# Side-chain changes in a nanobody against a Bet v I/Major latex protein

The target is a Bet v I/Major latex protein domain-containing protein from Asteraceae.

Target sequence: MTIVSTEVEIFNSFPADKLFKIIANFHKLAPKAAPEIYKSITIIEGDGGVGTILSHVYGDGVPYATSKQKLDAIDVNNLCVDFTVFEGDMLSDYLDSIAHRVKISPTADGGAVYKHTTMFNCKGETKPTEDVLNQTNEGYKKVFKAIEAYILDNPDAY

Starting nanobody, numbered sequentially along the chain: EVQLVESGGGLVQPGGSLRLSCAASGRTISGLALAWYRQAPGKGRELVAGINSRGNTNYADSVKGRFTISRDNAKNTLYLQMNSLRPEDTAVYYCAAIPEWTLFVWRFEEKFFQYWGQGTLVTVSS

Backbone model:
Amino acid sequence: MTIVSTEVEIFNSFPADKLFKIIANFHKLAPKAAPEIYKSITIIEGDGGVGTILSHVYGDGVPYATSKQKLDAIDVNNLCVDFTVFEGDMLSDYLDSIAHRVKISPTADGGAVYKHTTMFNCKGETKPTEDVLNQTNEGYKKVFKAIEAYILDNPDAY
Amino acid sequence: EVQLVESGGGLVQPGGSLRLSCAASGRTISGLALAWYRQAPGKGRELVAGINSRGNTNYADSVKGRFTISRDNAKNTLYLQMNSLRPEDTAVYYCAAIPEWTLFVWRFEEKFFQYWGQGTLVTVSS
């Protein structure tokens, strides 16, 4: 078993606590902001805290149909969230799981940095290449920007 | 891990047809994005057609309406039906595969493919 990881940082003007609330409500926001990627995200077990299991149904713009993700850790004081894809089309015969860590840090100008780490737990010798890791990061940037645009167009959403 | 072996190439007259096969072994093609690429003498390798794990396809403009890509997951095999062949289709044809790692690998760009067959030659000449 080999872990291959990549990370991306996105700078934005939202204060860190607002950005954390946006991330905490990703399951409500993402299908509205990026329906071509996320058709629905539903809590199927738990209350939104640690141990919560979410079912993702993906949109027509991606090659996957569904996944299940577990919320592994929430650290409100350090603005960090860990979650794991433990079931889904993207795992196939090649991955045991995909782990995610989101860390939000305030910046001196009143904004924040969103850092997203993606960790692929590989079953065998096949591993994502650097090009695939870069595409993964570009994908998460696109999702983040879609949510940002949605919030700007709907300022009372969160 | 996954091994890809192409077959079905050969010499054919313009206007003729060929069906290429790509047999996979070692691992199932379920969950893979698959593609056919070709390389003519002295040229770079180019996408001919791709098919993702959901069955969605993409074709190069030069082959649309003439070529059909398909997959049979039960037989662990990728196919390319080539009709109305032209001399410009002369090339070595390669089978390629990649696990679908990320939400955004929905285009069949060569740099993403991790597994390649050794190729089968198609010659179209009168």

All structures here are computed, so every effect on binding is a prediction rather than a measurement.

## Step 1: W to L at position 101 and L to M at position 103

With these two CDR3 changes, computed binding goes down from the starting design. The binder's W101 originally lies against target Y94, L95, T126, K127, P128 and V132, while its L103 meets target Y58 and Y64. The variant cannot be placed reliably on the target. Leucine probably covers too little of the surface that tryptophan spans, though the methionine may also contribute.

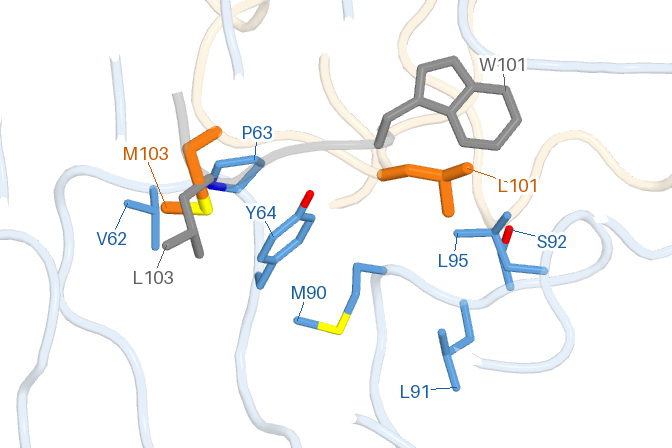
W to L at 101 and L to M at 103, overlaid on the earlier pose near target Y64 and L95, with old side chains gray, new ones orange and target residues blue. Throughout, dashed lines are the polar contacts of just the one model drawn; the description keeps to bonds found in a majority of the models.

## Step 2: K to R at position 111 and F to L at position 112

Computed binding goes down when this CDR3 pair is changed in the starting design. The binder's K111 and F112 originally rest on a target helix, both at D131, with the phenylalanine also reaching target V132 and Q135. The changes preserve charge and hydrophobic character, so shape may be the issue, but the variant has no dependable pose to show it.

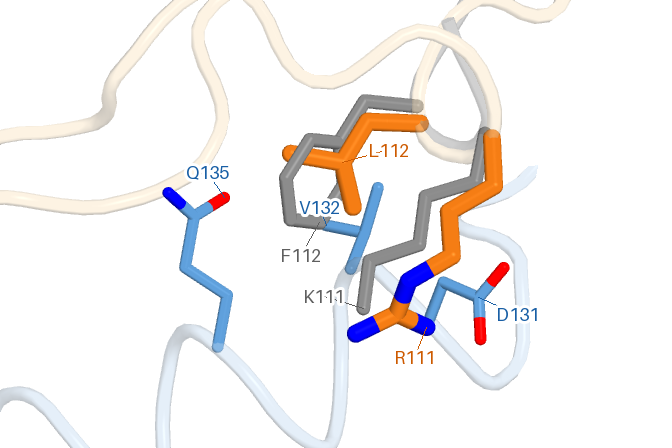
K to R at 111 and F to L at 112, beside target D131, V132 and Q135.

## Step 3: F to L at position 112

With the leucine alone, computed binding also goes down, and the pose is again uncertain. The loss therefore does not require arginine at binder position 111. In the starting design, the broad phenylalanine ring may steady CDR3 against the target helix better than a smaller side chain can.

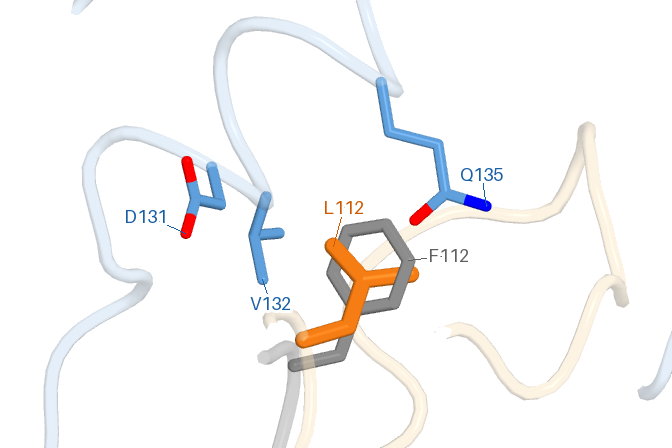
F to L at 112, beside target D131, V132 and Q135.

## Step 4: L to Y at position 32 and W to D at position 106

This pair sends computed binding down. The binder's L32, in CDR1, originally touches target Y94, whereas its W106, in CDR3, has no consistent partner. Tyrosine might crowd target Y94, or aspartate might disturb CDR3 by putting a charge in place of a large ring. Without a reliable pose, the cause stays open.

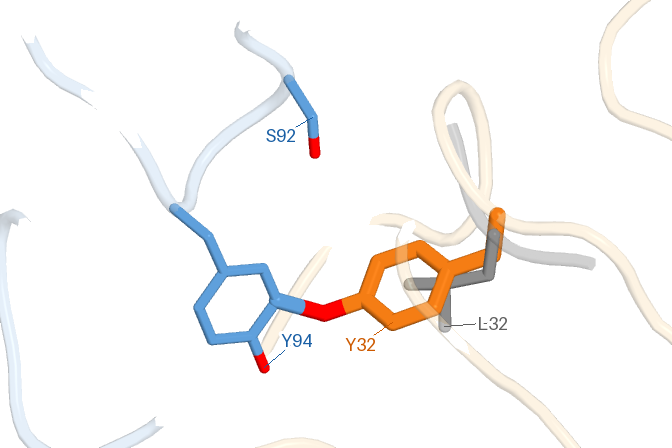
L to Y at 32, near target S92 and Y94.

## Step 5: R to T at position 54

Computed binding goes down with this CDR2 change, leaving the starting nanobody as the best design so far. The binder's R54 hydrogen-bonds to the backbone of target G59, V62 and Y64 and leans on target P63. Arginine can donate to several carbonyls in a loop at once. Threonine is probably too short to do so, and the variant's placement is uncertain.

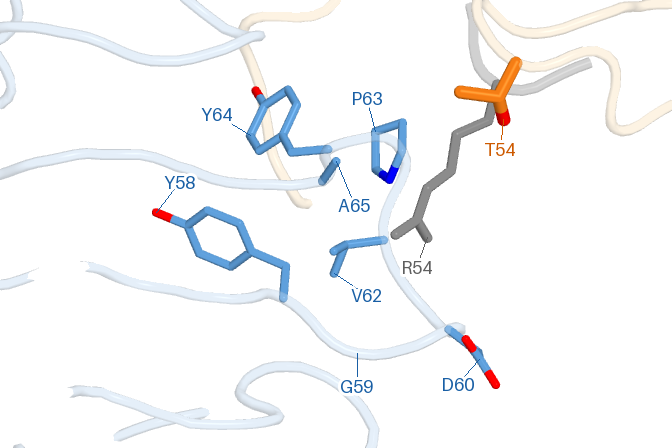
R to T at 54, overlaid on the earlier pose near target G59, V62, P63 and Y64.

## Step 6: A to T at position 33 and E to N at position 100

Computed binding goes up sharply, and both changes are carried forward. In CDR1, A33 has no stable contact and T33 only grazes target P63. In CDR3, E100 touches target P63 and makes a backbone hydrogen bond to target Y64, while N100 lies against both residues. CDR2 also engages more fully, with binder N52 meeting target P63 and binder R54 settling against target Y64 and A65.

A shorter, neutral side chain plausibly suits this proline and tyrosine surface better than a carboxylate does. The threonine could also help indirectly, so the gain belongs to the pair.

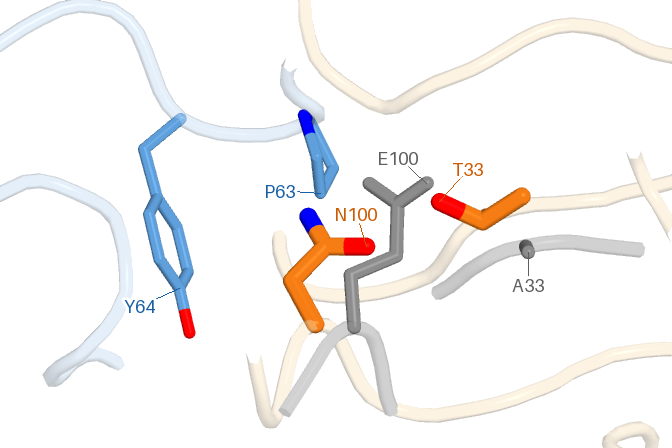
A to T at 33 and E to N at 100, near target P63 and Y64.

## Step 7: N to E at position 100 and W to G at position 106

Against the new best design so far, computed binding goes down steeply. The restored glutamate keeps target P63 but loses target Y64. Binder W106, which by now touches target G61, gives way to a glycine that only brushes target Q135, and binder T102 gains packing with target T136. The result fits a preference for asparagine at 100, but glycine may also make CDR3 too flexible.

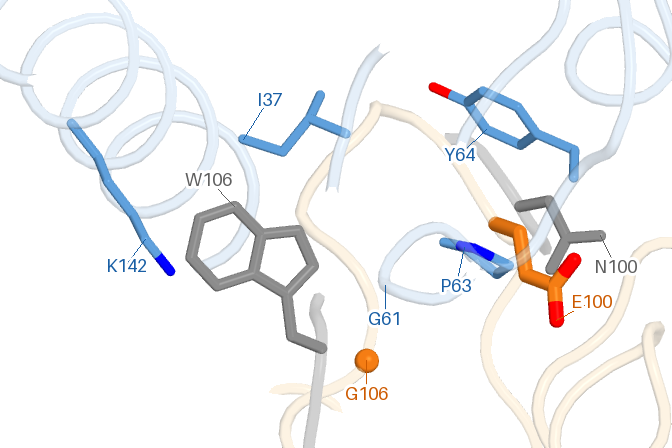
N to E at 100 and W to G at 106, with target I37, G61, P63 and Y64.

## Step 8: W to L at position 106 and F to L at position 112

With two new leucines in CDR3, computed binding goes up, and both are kept. Binder position 106 trades target G61 for target I37 and V62, natural partners for an aliphatic side chain. Binder L112 retains the contacts with target D131, V132 and Q135. Packing is lost between binder F104 and target Q135, and between binder Y115 and target T126.

Since leucine at 112 is unfavorable alone in step 3, the new hydrophobic contacts at 106 may explain the gain. The surrounding design has changed since then, however, so neither change is isolated.

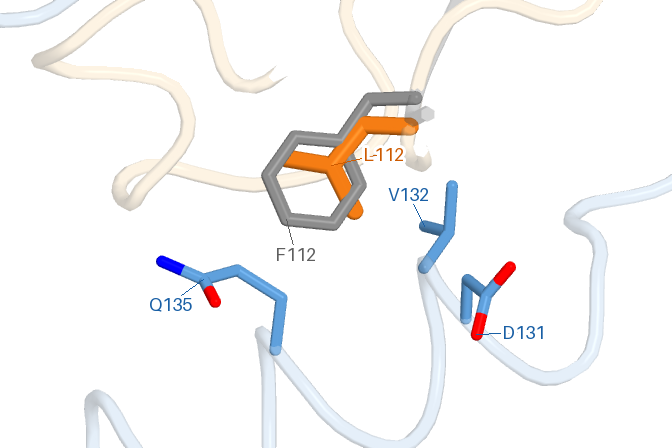
F to L at 112, with target D131, V132 and Q135.

## Step 9: R to M at position 54

Methionine takes computed binding far down, and no trustworthy pose emerges. It is long enough to mimic some of arginine's packing against target P63, Y64 and A65, but cannot donate hydrogen bonds to that loop's backbone. Together with the threonine result, this suggests that arginine's charged, hydrogen-bonding tip matters more than length alone.

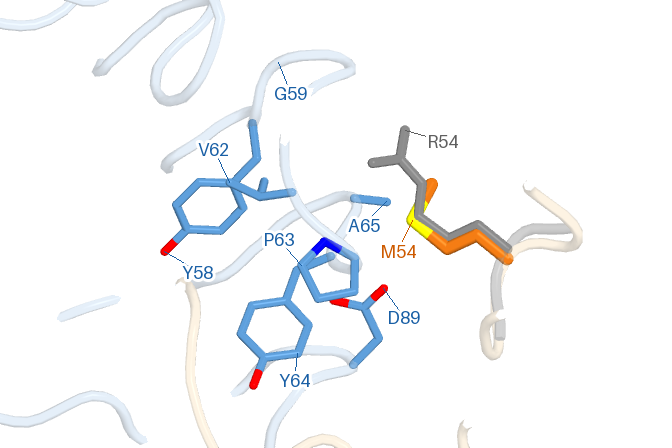
R to M at 54, near target G59, V62, P63, Y64 and A65.

## Step 10: P to Y at position 99 and T to V at position 102

Computed binding goes down by a wide margin, with the variant's placement unresolved. In the best design so far, CDR3 residue P99 sits against target Y94, and T102 of the same loop hydrogen-bonds to target T136. Valine resembles threonine in shape but lacks its hydroxyl, while tyrosine adds bulk and removes proline's backbone constraint. Either could account for the loss.

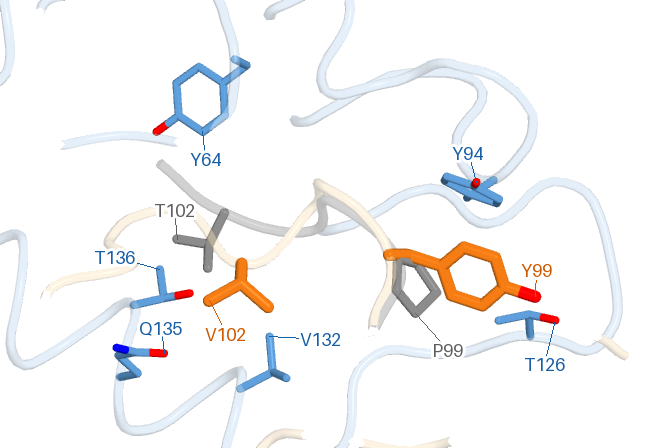
P to Y at 99 and T to V at 102, with target Y64, Y94 and T136.

## Step 11: L to P at position 103

Computed binding goes up, and this CDR3 proline joins the best design so far. The leucine reaches target Y38, Y58, V62 and Y64. Proline gives up target Y38 and Y58, keeps the others and adds target I37, while binder L106 gains target G61. Its ring may hold the loop in a suitable bend while still offering a compact nonpolar surface.

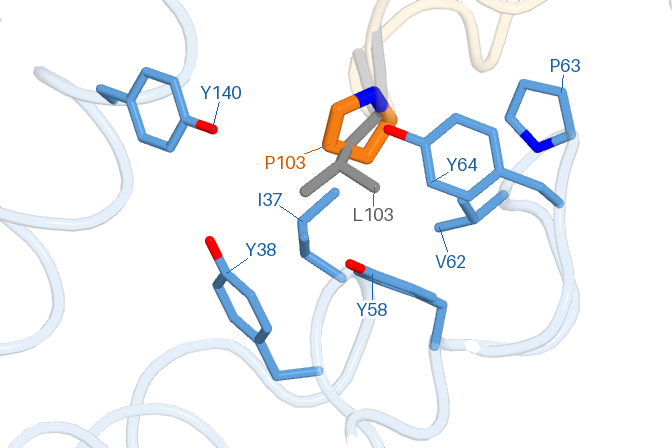
L to P at 103, among target I37, Y38, Y58, V62 and Y64.

## Step 12: F to Y at position 104

Adding this one hydroxyl to CDR3 drives computed binding down sharply. Binder F104 nestles among target I37, T136, G139, Y140 and V143 and makes a backbone hydrogen bond to target Q135. Tyrosine touches only target G139 and K142, suggesting that the largely nonpolar pocket cannot accommodate its polar tip.

The effects spread, as binder N100 loses target Y64, binder L106 loses target I37, and binder E1 nears the like-charged target E125. A new salt bridge from binder R54 to target D60 does not make up the difference.

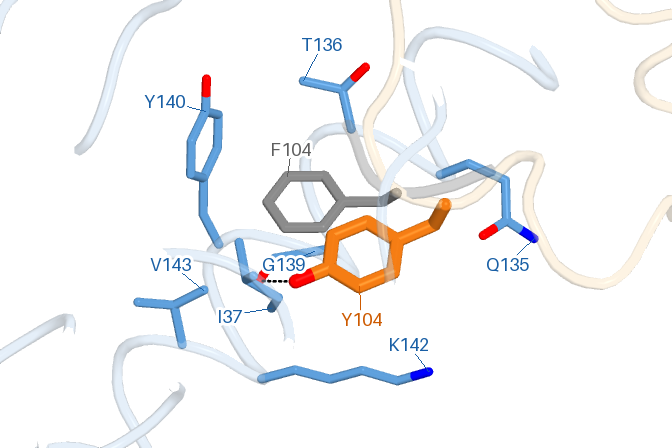
F to Y at 104, among target I37, G139, Y140, K142 and V143.

## Step 13: N to D at position 56 and Y to D at position 115

With these two aspartates, computed binding goes down heavily and the pose becomes unreliable. Beforehand, N56 in CDR2 skims target D60, G61 and V62, and Y115 in CDR3 both touches and hydrogen-bonds to target T126. Aspartate at 56 may be repelled by target D60, and at 115 it probably lacks tyrosine's reach. Their effects cannot be separated.

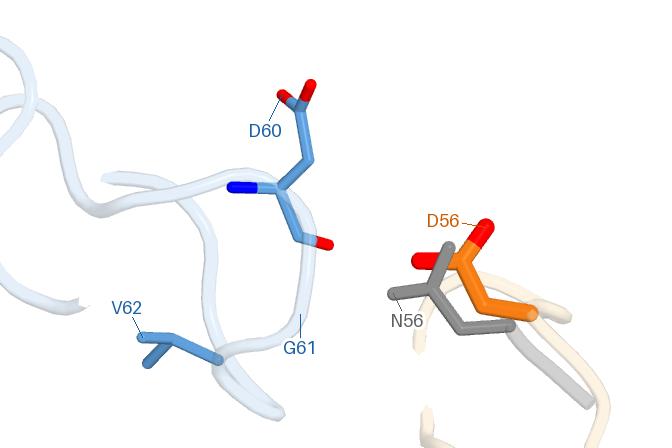
N to D at 56, overlaid on the earlier pose beside target D60, G61 and V62.

## Step 14: N to I at position 52 and P to I at position 103

Computed binding goes a long way down. In CDR2, I52 touches target P63 just as asparagine does. In CDR3, I103 keeps target Y64 but exchanges target I37 and V62 for Y38 and Y58, and binder L106 also loses target I37. Binder R54 gains a salt bridge to target D60, and binder T102 a backbone hydrogen bond to target Y64. Losing proline's rigidity and the packing around target I37 may outweigh these gains, although the change at 52 could share responsibility.

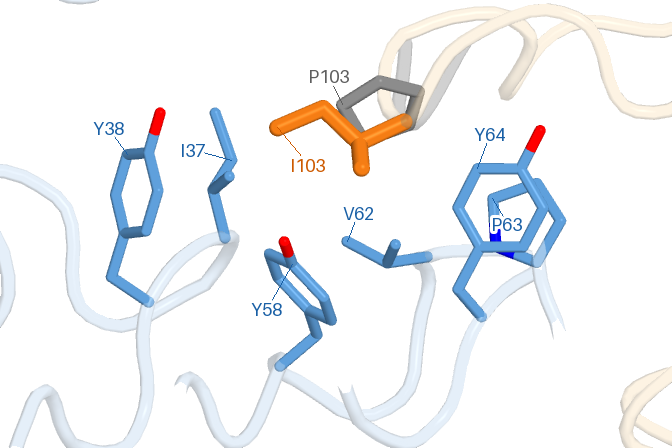
P to I at 103, among target I37, Y38, Y58, V62 and Y64.

## Step 15: R to M at position 54 and T to I at position 102

These changes bring computed binding far down and leave no dependable pose. Neither new side chain can supply the earlier hydrogen bonds, from binder R54 to the backbone of target G59, V62 and Y64, or from binder T102 to target T136. Methionine alone causes a large drop in step 9, so little can be concluded about the isoleucine.

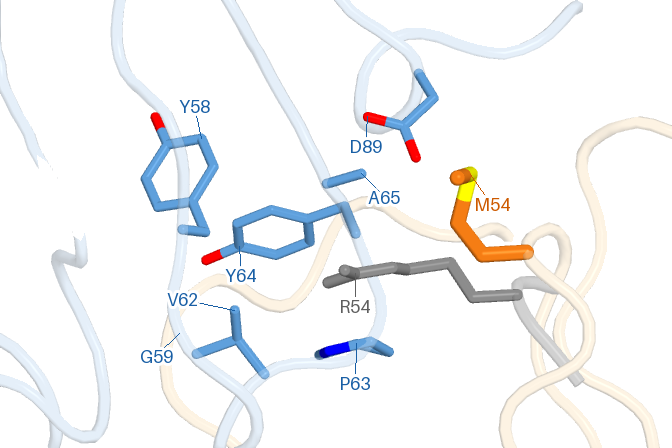
R to M at 54, with target G59, V62, P63 and Y64.

## The resulting design

The best design overall comes from step 11, and its computed binding is far above that of the start. It carries A to T at position 33, E to N at position 100, L to P at position 103, W to L at position 106 and F to L at position 112. Its interface is predicted with confidence.

Final sequence: EVQLVESGGGLVQPGGSLRLSCAASGRTISGLTLAWYRQAPGKGRELVAGINSRGNTNYADSVKGRFTISRDNAKNTLYLQMNSLRPEDTAVYYCAAIPNWTPFVLRFEEKLFQYWGQGTLVTVSS

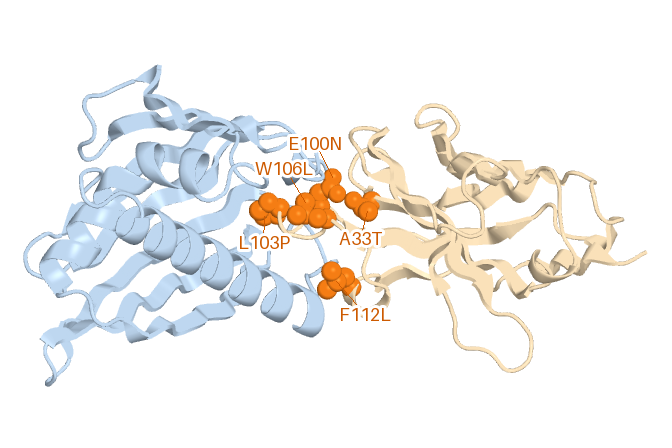
The whole final complex, with the target pale blue, the binder pale orange and the side chains that differ from the start as orange spheres.

## What this target wants from a binder

At the target loop from G59 to A65, the predictions favor arginine at binder position 54 to hydrogen-bond to the backbone, with neutral N52 and N100 of the binder around target P63. Nearby, target I37 and V62 suit compact nonpolar partners, here proline at 103 and leucine at 106.

Along the target helix, the favored binder has phenylalanine at 104 beside target G139, Y140 and V143, and a hydroxyl at 102 for target T136. Position 112 is hydrophobic, with leucine favored only as part of a later combination. The binder's broad W101 bridges target Y94, the target's T126 to P128 loop and target V132, supported by binder L32, P99 and Y115.

The predictions argue most directly against replacing the binder's R54 with threonine or methionine and against adding a hydroxyl to its F104. Paired changes also caution, less specifically, against acidic side chains at binder positions 56, 100, 106 and 115, a smaller residue at 101, a nonpolar one at 102, and the loss of proline at 99 or 103.